Nanobody replacements against an Oceanospirillaceae DUF4404 protein

The target is a DUF4404 domain-containing protein from Oceanospirillaceae.

Target sequence: MPETAIKEQLQALHQALGEHPELDNETKQLMQQVAQDIENMEQGDASDIAAGLKEQVIHFDNDHPTLAAVVRQIIDTLGRIGV

Starting nanobody, numbered sequentially along the chain: EVQLVESGGGLVQPGGSLRLSCAASGFYFRYVPMSWVRQAPGKGLEWIGRIYLLGNTDYNPSLKSLVTISRDNSKNTLYLQMNSLRAEDTATYYCAREDLKTKALDYWGQGTTVTVSS

In silico complex, binder last:
């Protein structure tokens, strides 16, 4: 179940990035790095990725609320995987 | 506690090269853009450049041909390679962490000193 959810959430992330070419380069690079890390993560990586991403997501809340929503779903799913 | 510790400074002859390191701890280095900044004696701060999460870089146009910034995320280390050094490159060199949204440099190291002298 978490594995299916994270795959769907990565698809939503890629779609959101493709729909918003006006995103600043820093945000795009963060999202690309997160996607790569999730695709390549080993057991034990999920909690570290979630913690790092949680520190960054507050930068999206006002300017990119749809992106922030997708990112927060990813954080929550990673938290469940790391348990 | 965020910590940034620069090293690798010293005396170098004009035309020489030097590689500075910045050891980072207390945050997930992999998701944070990083910058190098320098301050020559009696002068203001001069931004050198930044490196993004995927390794892309932006440089101060006046320094672009002289510097290369890199990062090793597995070692939590930021690097500054400097070439063809001149006397005016004498400065204290700082690494700094960048806030992703504001671009403000919110945490700084103590700096490492480079002296270019014949």
């Amino acid at each position: 179940m978490p594995e299916t959810a994270i795959k769907e959430q990565l698809q939503a992330l890629h779609q959101a990035l493709g729909e918003h070419p006006e995103l600043d380069n820093e945000t795009k690079q963060l999202m690309q790095q997160v996607a790569q890390d999730i695709e390549n993560m080993e057991q034990g990586d999920a909690s570290d990725i979630a913690a790092g991403l949680k520190e960054q997501v507050i930068h999206f809340d006002n300017d990119h609320p749809t992106l922030a929503a997708v990112v927060r779903q990813i954080i929550d799913t990673l938290g469940r995987i790391g348990v | 506690e965020v910590q940034l510790v620069e090293s690798g400074g010293g005396l170098v002859q004009p035309g020489g090269s030097l590689r500075l390191s910045c050891a980072a701890s207390g945050f997930y280095f992999r998701y944070v853009p990083m910058s190098w900044v320098r301050q020559a004696p009696g002068k203001g701060l001069e931004w050198i450049g930044r490196i993004y999460l995927l390794g892309n870089t932006d440089y101060n146009p006046s320094l672009k041909s002289l510097v290369t910034i890199s990062r090793d995320n597995s070692k939590n280390t930021l690097y500054l390679q400097m070439n063809s050094l001149r006397a005016e490159d004498t400065a204290t060199y700082y690494c700094a962490r960048e806030d992703l949204k504001t671009k403000a440099l919110d945490y700084w190291g103590q700096g490492t000193t480079v002296t270019v002298s014949s």

All structures and changes in binding described here are computed predictions, and none has been checked by measurement.

1. After Y31F+Y52W, the binder is predicted to hold the target more loosely than the running best, which is the starting design. Binder Y31 in CDR1 lies against target L30, Q33, V34, I49, G52 and L53 and hydrogen bonds to D37, while Y52 in CDR2 meets target E26 and Q29. The mutant cannot be placed confidently. Losing the hydroxyl at 31 could cost the hydrogen bond, but the bulkier tryptophan may also contribute.

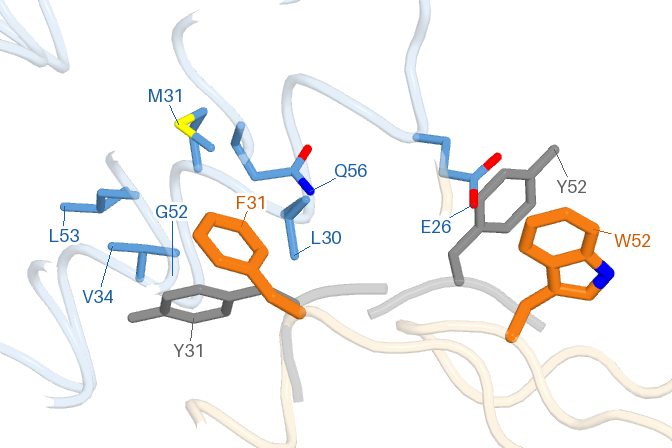
Y31F+Y52W near target E26, L30 and V34, with old side chains gray, new ones orange and target residues blue. Each close-up shows one of several predicted models, with close polar atoms joined by dashes; only those that persist from model to model count as bonds in the text.

2. For Y31R+L53I, computed binding is weakened relative to the running best. Binder L53 in CDR2 originally touches target L30, and neither new side chain has a reliable position. I suspect the arginine, which would bring a charge into the largely nonpolar patch around binder Y31, though this pair does not separate the two replacements.

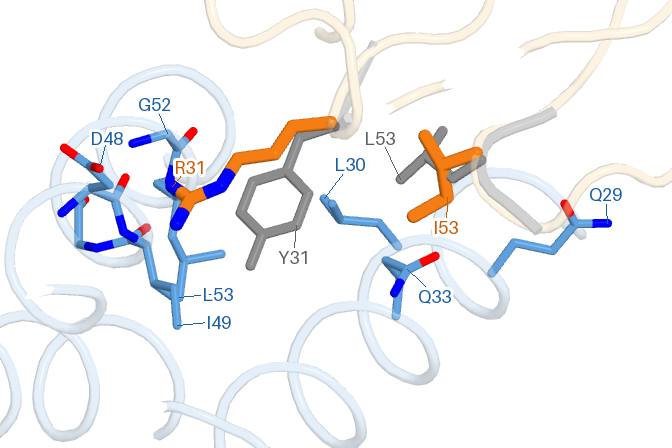
Y31R+L53I laid onto the earlier pose, with target L30, Q33, I49 and L53.

3. Should K101H be made, recognition of the target is expected to deteriorate. Binder K101 in CDR3 rests against target H59. Histidine is shorter and mostly neutral, so reach or positive charge may matter beside this acidic target, but there is no dependable pose to confirm that.

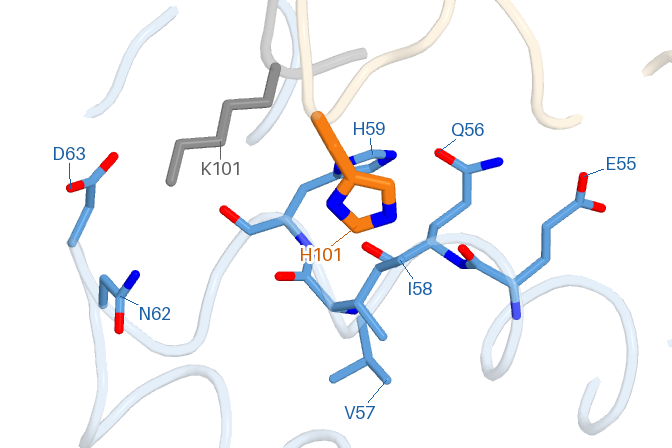
K101H laid onto the earlier pose, with target E55, H59 and D63.

4. With Y28R, the modelled hold on the target is looser than that of the running best. Binder Y28 in CDR1 covers target D48 and G52, while the arginine's placement is uncertain. Glycine leaves a flat spot on a helix, which plausibly suits a ring better than a flexible charged chain.

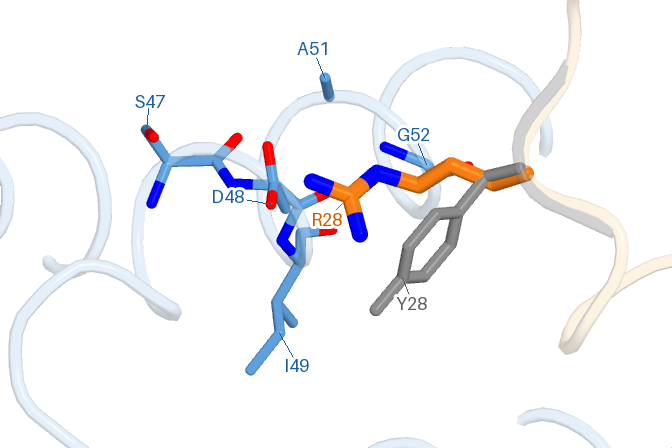
Y28R laid onto the earlier pose, with target D48, I49 and G52.

5. The prediction for Y31R+L100I is weaker binding than the running best. Binder L100 in CDR3 originally leans on target E26, and the mutant's contacts are unresolved. Both mutants carrying Y31R fall behind, which fits a poor match between arginine and the nonpolar patch, although isoleucine's different branching could add to the loss.

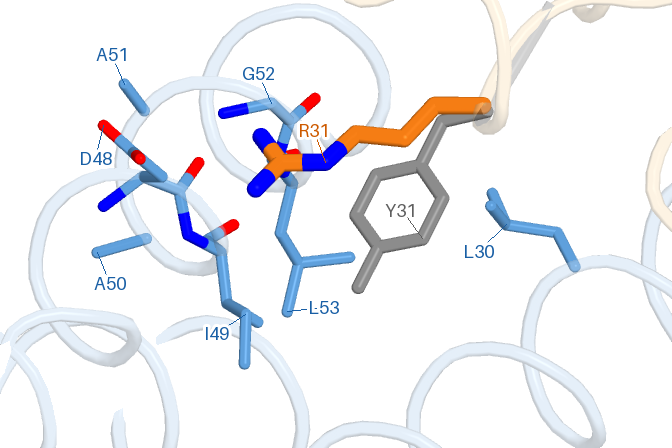
Y31R laid onto the earlier pose, with target L30, I49, G52 and L53.

6. Make N56I, and recognition is predicted to decline. Binder N56 in CDR2 only grazes target Q29, so the old contacts do little to explain this, and the new ones are uncertain. A polar amide may simply be a better neighbor for glutamine than a branched hydrocarbon.

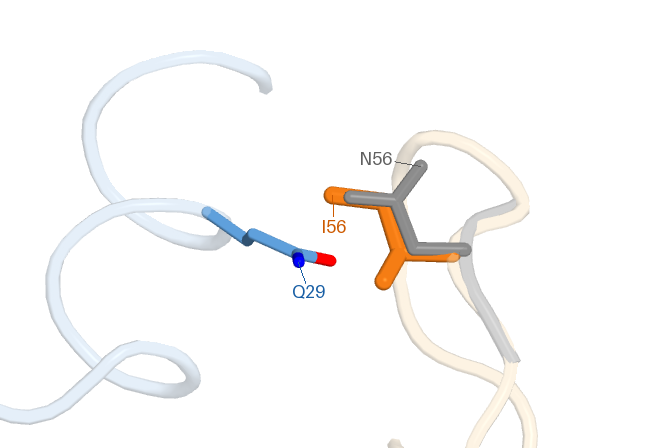
N56I laid onto the earlier pose, with target Q29.

7. After E98H+D99Q, the binder is expected to grip less tightly than the running best. In CDR3, E98 sits near the like charge of target E26, and D99 just brushes target H59. Removing that repulsion sounds helpful, yet no convincing bound arrangement emerges. The contacts do not account for the loss.

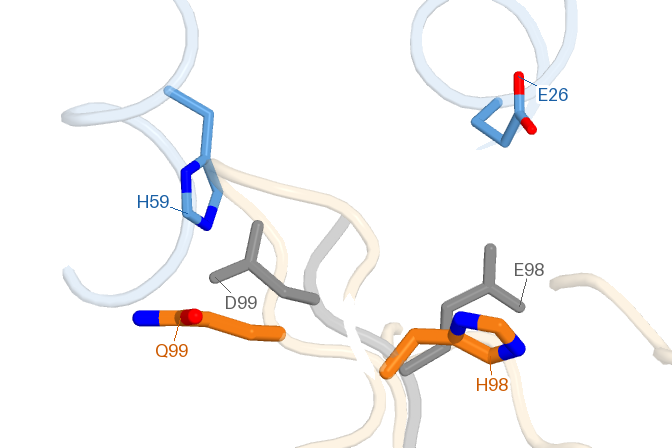
E98H+D99Q laid onto the earlier pose, with target E26 and H59.

8. For Y28R+K103R, predicted binding falls below the running best, still the starting design. Binder K103 in CDR3 forms a salt bridge with target E26. Arginine keeps the charge, but the pose is too uncertain to say whether the bridge survives. Y28R is already unfavorable alone, so K103R cannot be judged separately.

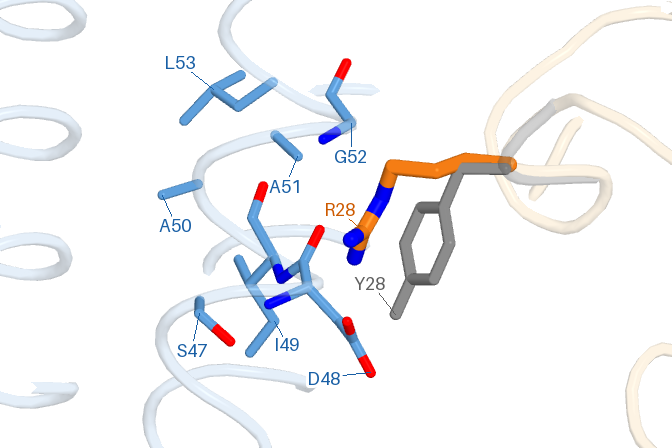
Y28R laid onto the earlier pose, with target D48, G52 and L53.

9. Should L54Q+D99Y be made, recognition is predicted to improve. Binder L54 in CDR2 lies against target Q29 and Q33, whereas Q54 keeps the Q29 contact and hydrogen bonds to Q32. Binder Y99 settles against target H59, which the aspartate hardly reached. Elsewhere, binder Y28 gains target I49, and K101 trades target H59 for contact with D24 and a backbone hydrogen bond to E26. An amide among glutamines and a ring beside histidine both make chemical sense, so either could contribute. Both are carried forward in the new running best.

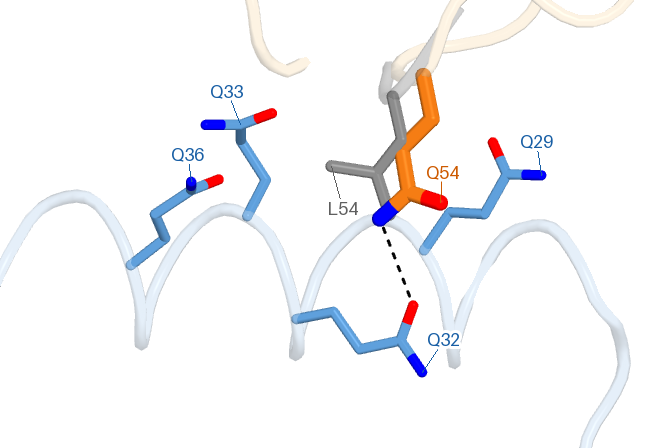
L54Q with target Q29, Q32, Q33 and Q36.

10. After R30Y, the binder is predicted to hold on far more loosely than the running best. Binder R30 in CDR1 makes a salt bridge with target D37, which neutral tyrosine cannot reproduce. The mutant has no trustworthy pose, but so large a drop from one replacement suggests that this charge pair is an anchor.

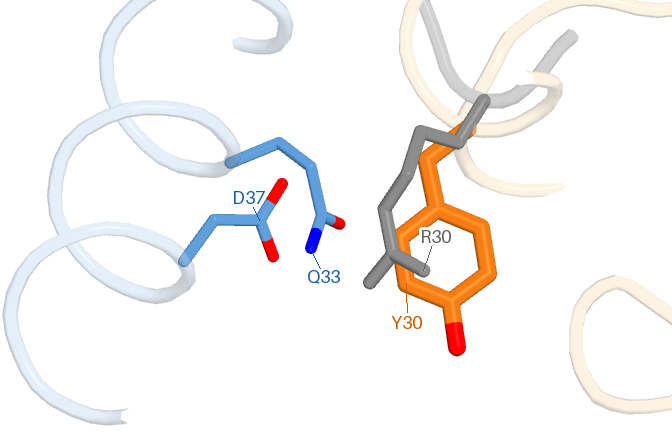
R30Y with target Q33 and D37.

11. For Y99F, computed binding is essentially unchanged from the running best. Phenylalanine rests on target H59 as tyrosine does, and binder Y31 picks up contact with target I49. The ring therefore seems sufficient at 99, with little owed to the hydroxyl. The running best keeps Y99.

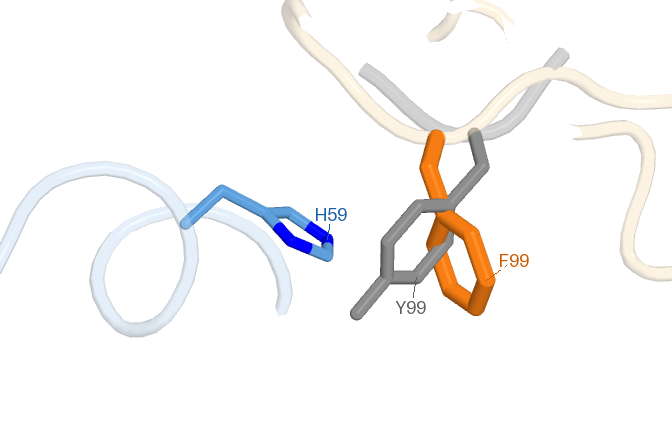
Y99F with target H59.

12. With N56D+Y99D, recognition is expected to deteriorate. In the running best, binder N56 hydrogen bonds to target Q29 and Y99 lies on H59, and both aspartates scarcely reach those partners. Binder K101 returns to target H59, giving up D24 and E26. These losses apparently outweigh relief of the repulsion between binder E98 and target E26, though neither replacement can be blamed alone.

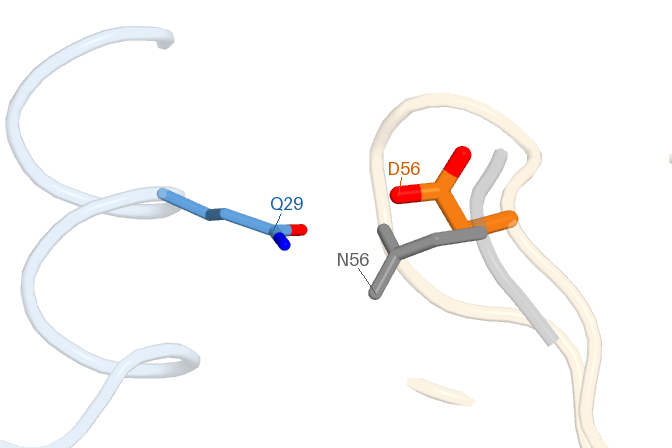
N56D with target Q29.

13. After R30Y+L100E, the modelled grip is far looser than that of the running best, and the binder's placement is unclear. The arginine that pairs with target D37 is gone again, and binder L100, now against target H59, becomes an acid near an acidic surface. R30Y alone produces a large loss, so the glutamate's share is unknown.

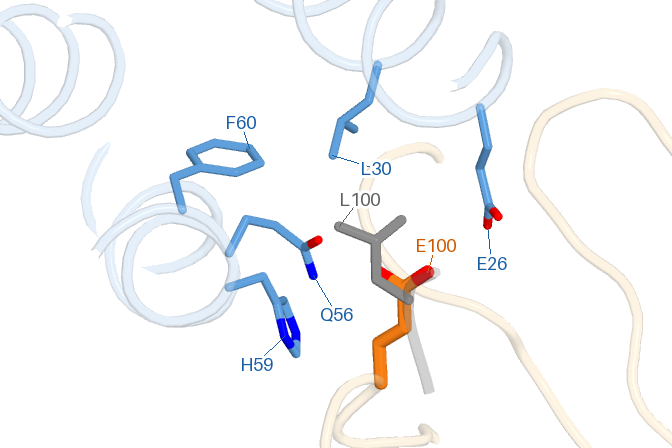
L100E with target E26, L30, H59 and F60.

14. The prediction for Y52L+L100N is binding about level with the running best. Binder L52 keeps target E26 and adds Q29, while N100 still meets target H59. Binder R50 gains a salt bridge to E26 and the Y99 backbone bonds to H59, but the K101 backbone loses its bond to E26. Both positions may be tolerant, or the effects may cancel. Neither replacement is kept.

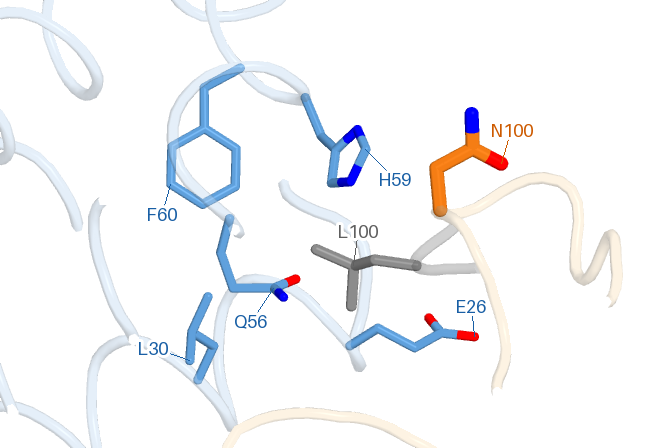
L100N with target E26, Q56, H59 and F60.

15. Should P33S be made, recognition is expected to improve. Binder P33 in CDR1 makes only glancing contact with target E26, while serine hydrogen bonds to it. Proline has no donor to offer a carboxylate, so the added bond is the likely reason. S33 joins the running best.

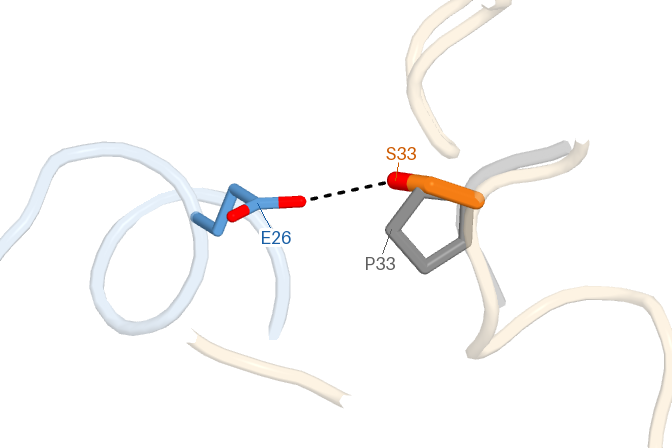
P33S with target E26.

16. After Y31V+L53I, the binder is predicted to hold the target far more loosely than the running best. Neither new side chain can be located with confidence. Binder L53 touches only target L30, whereas Y31 spans two helical stretches and bonds to target D37. Valine is nonpolar but probably much too short to do that job.

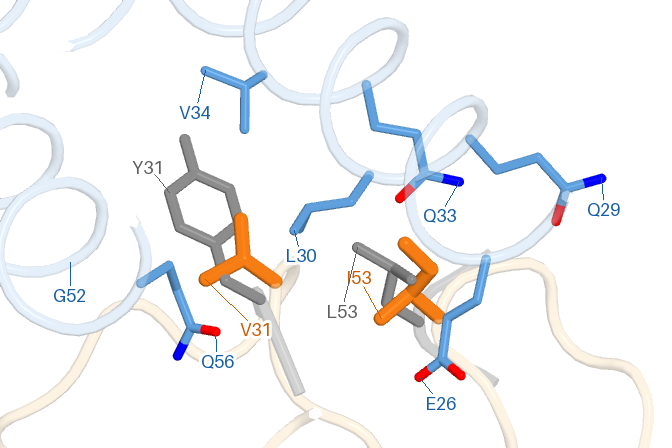
Y31V+L53I with target L30, Q33, V34 and G52.

17. For L53I alone, computed binding is improved relative to the running best. Binder I53 keeps target L30 and adds Q33, and the neighboring Q54 gains a backbone hydrogen bond to target Q29. Branching nearer the backbone seems to fit this helix face better. I53 is carried forward, and its result points to the Y31 replacements as the likely problem in mutants 2 and 16.

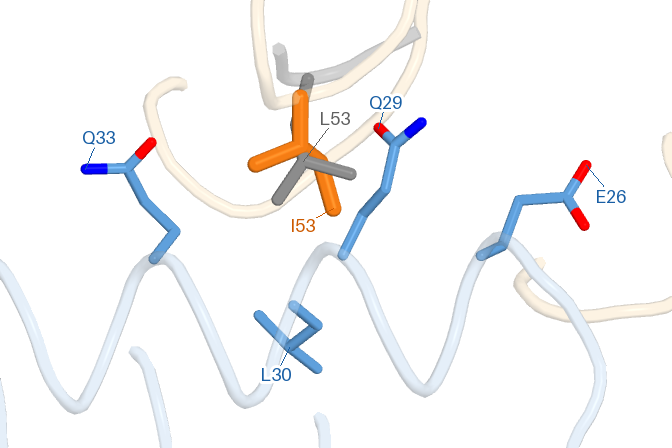
L53I with target E26, Q29, L30 and Q33.

18. Make Y31S+Q54L, and recognition is predicted to deteriorate sharply. No reliable pose results. Serine lacks the ring that binder Y31 sets among target L30, V34, I49 and L53, and leucine cannot replace the hydrogen bond from binder Q54 to target Q32. Both losses could matter, and the running best stands.

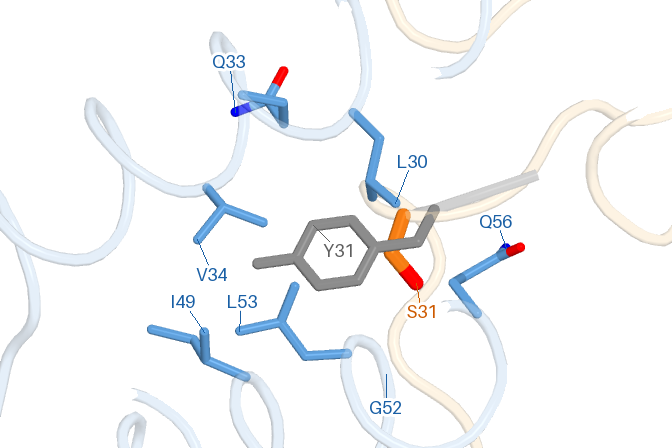
Y31S with target L30, V34, I49 and L53.

The overall best is mutant 17, which carries P33S+L53I+L54Q+D99Y. It is predicted to bind far better than the starting design, with moderate confidence in the modelled interface.

Final nanobody: EVQLVESGGGLVQPGGSLRLSCAASGFYFRYVSMSWVRQAPGKGLEWIGRIYIQGNTDYNPSLKSLVTISRDNSKNTLYLQMNSLRAEDTATYYCAREYLKTKALDYWGQGTTVTVSS

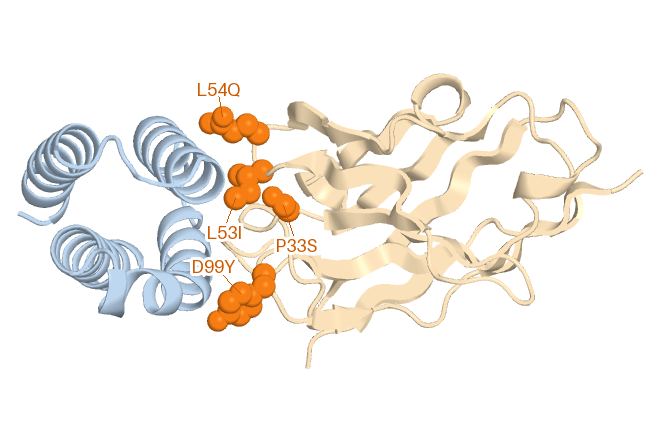
The final complex, with the target pale blue, the binder pale orange and the side chains changed by P33S+L53I+L54Q+D99Y as orange spheres.

For this target, the predictions favor an aromatic CDR1 backed by a positive charge. Binder Y31 covers the nonpolar patch between the helices and hydrogen bonds to target D37, R30 forms a salt bridge with the same acid, and Y28 lies over target D48 and G52. A small donor at binder position 33 suits target E26.

In CDR2, they favor isoleucine at 53 against target L30 and Q33, with amides at 54 and 56 bonding to target Q32 and Q29. In CDR3, either tyrosine or phenylalanine at 99 suits target H59, although the gain from Y99 is never separated from that of Q54. Lysine is preferred to histidine at 101, where the final model shows a salt bridge to target D63. Binder positions 52 and 100 appear to allow some variation.

The predictions argue most strongly against giving up binder R30 or shrinking Y31, and every mutant that replaces Y31 falls behind. They also disfavor arginine at 28 and isoleucine at 56. Adding positive charge just because the target is acidic looks like a poor trade when it costs a well-seated ring.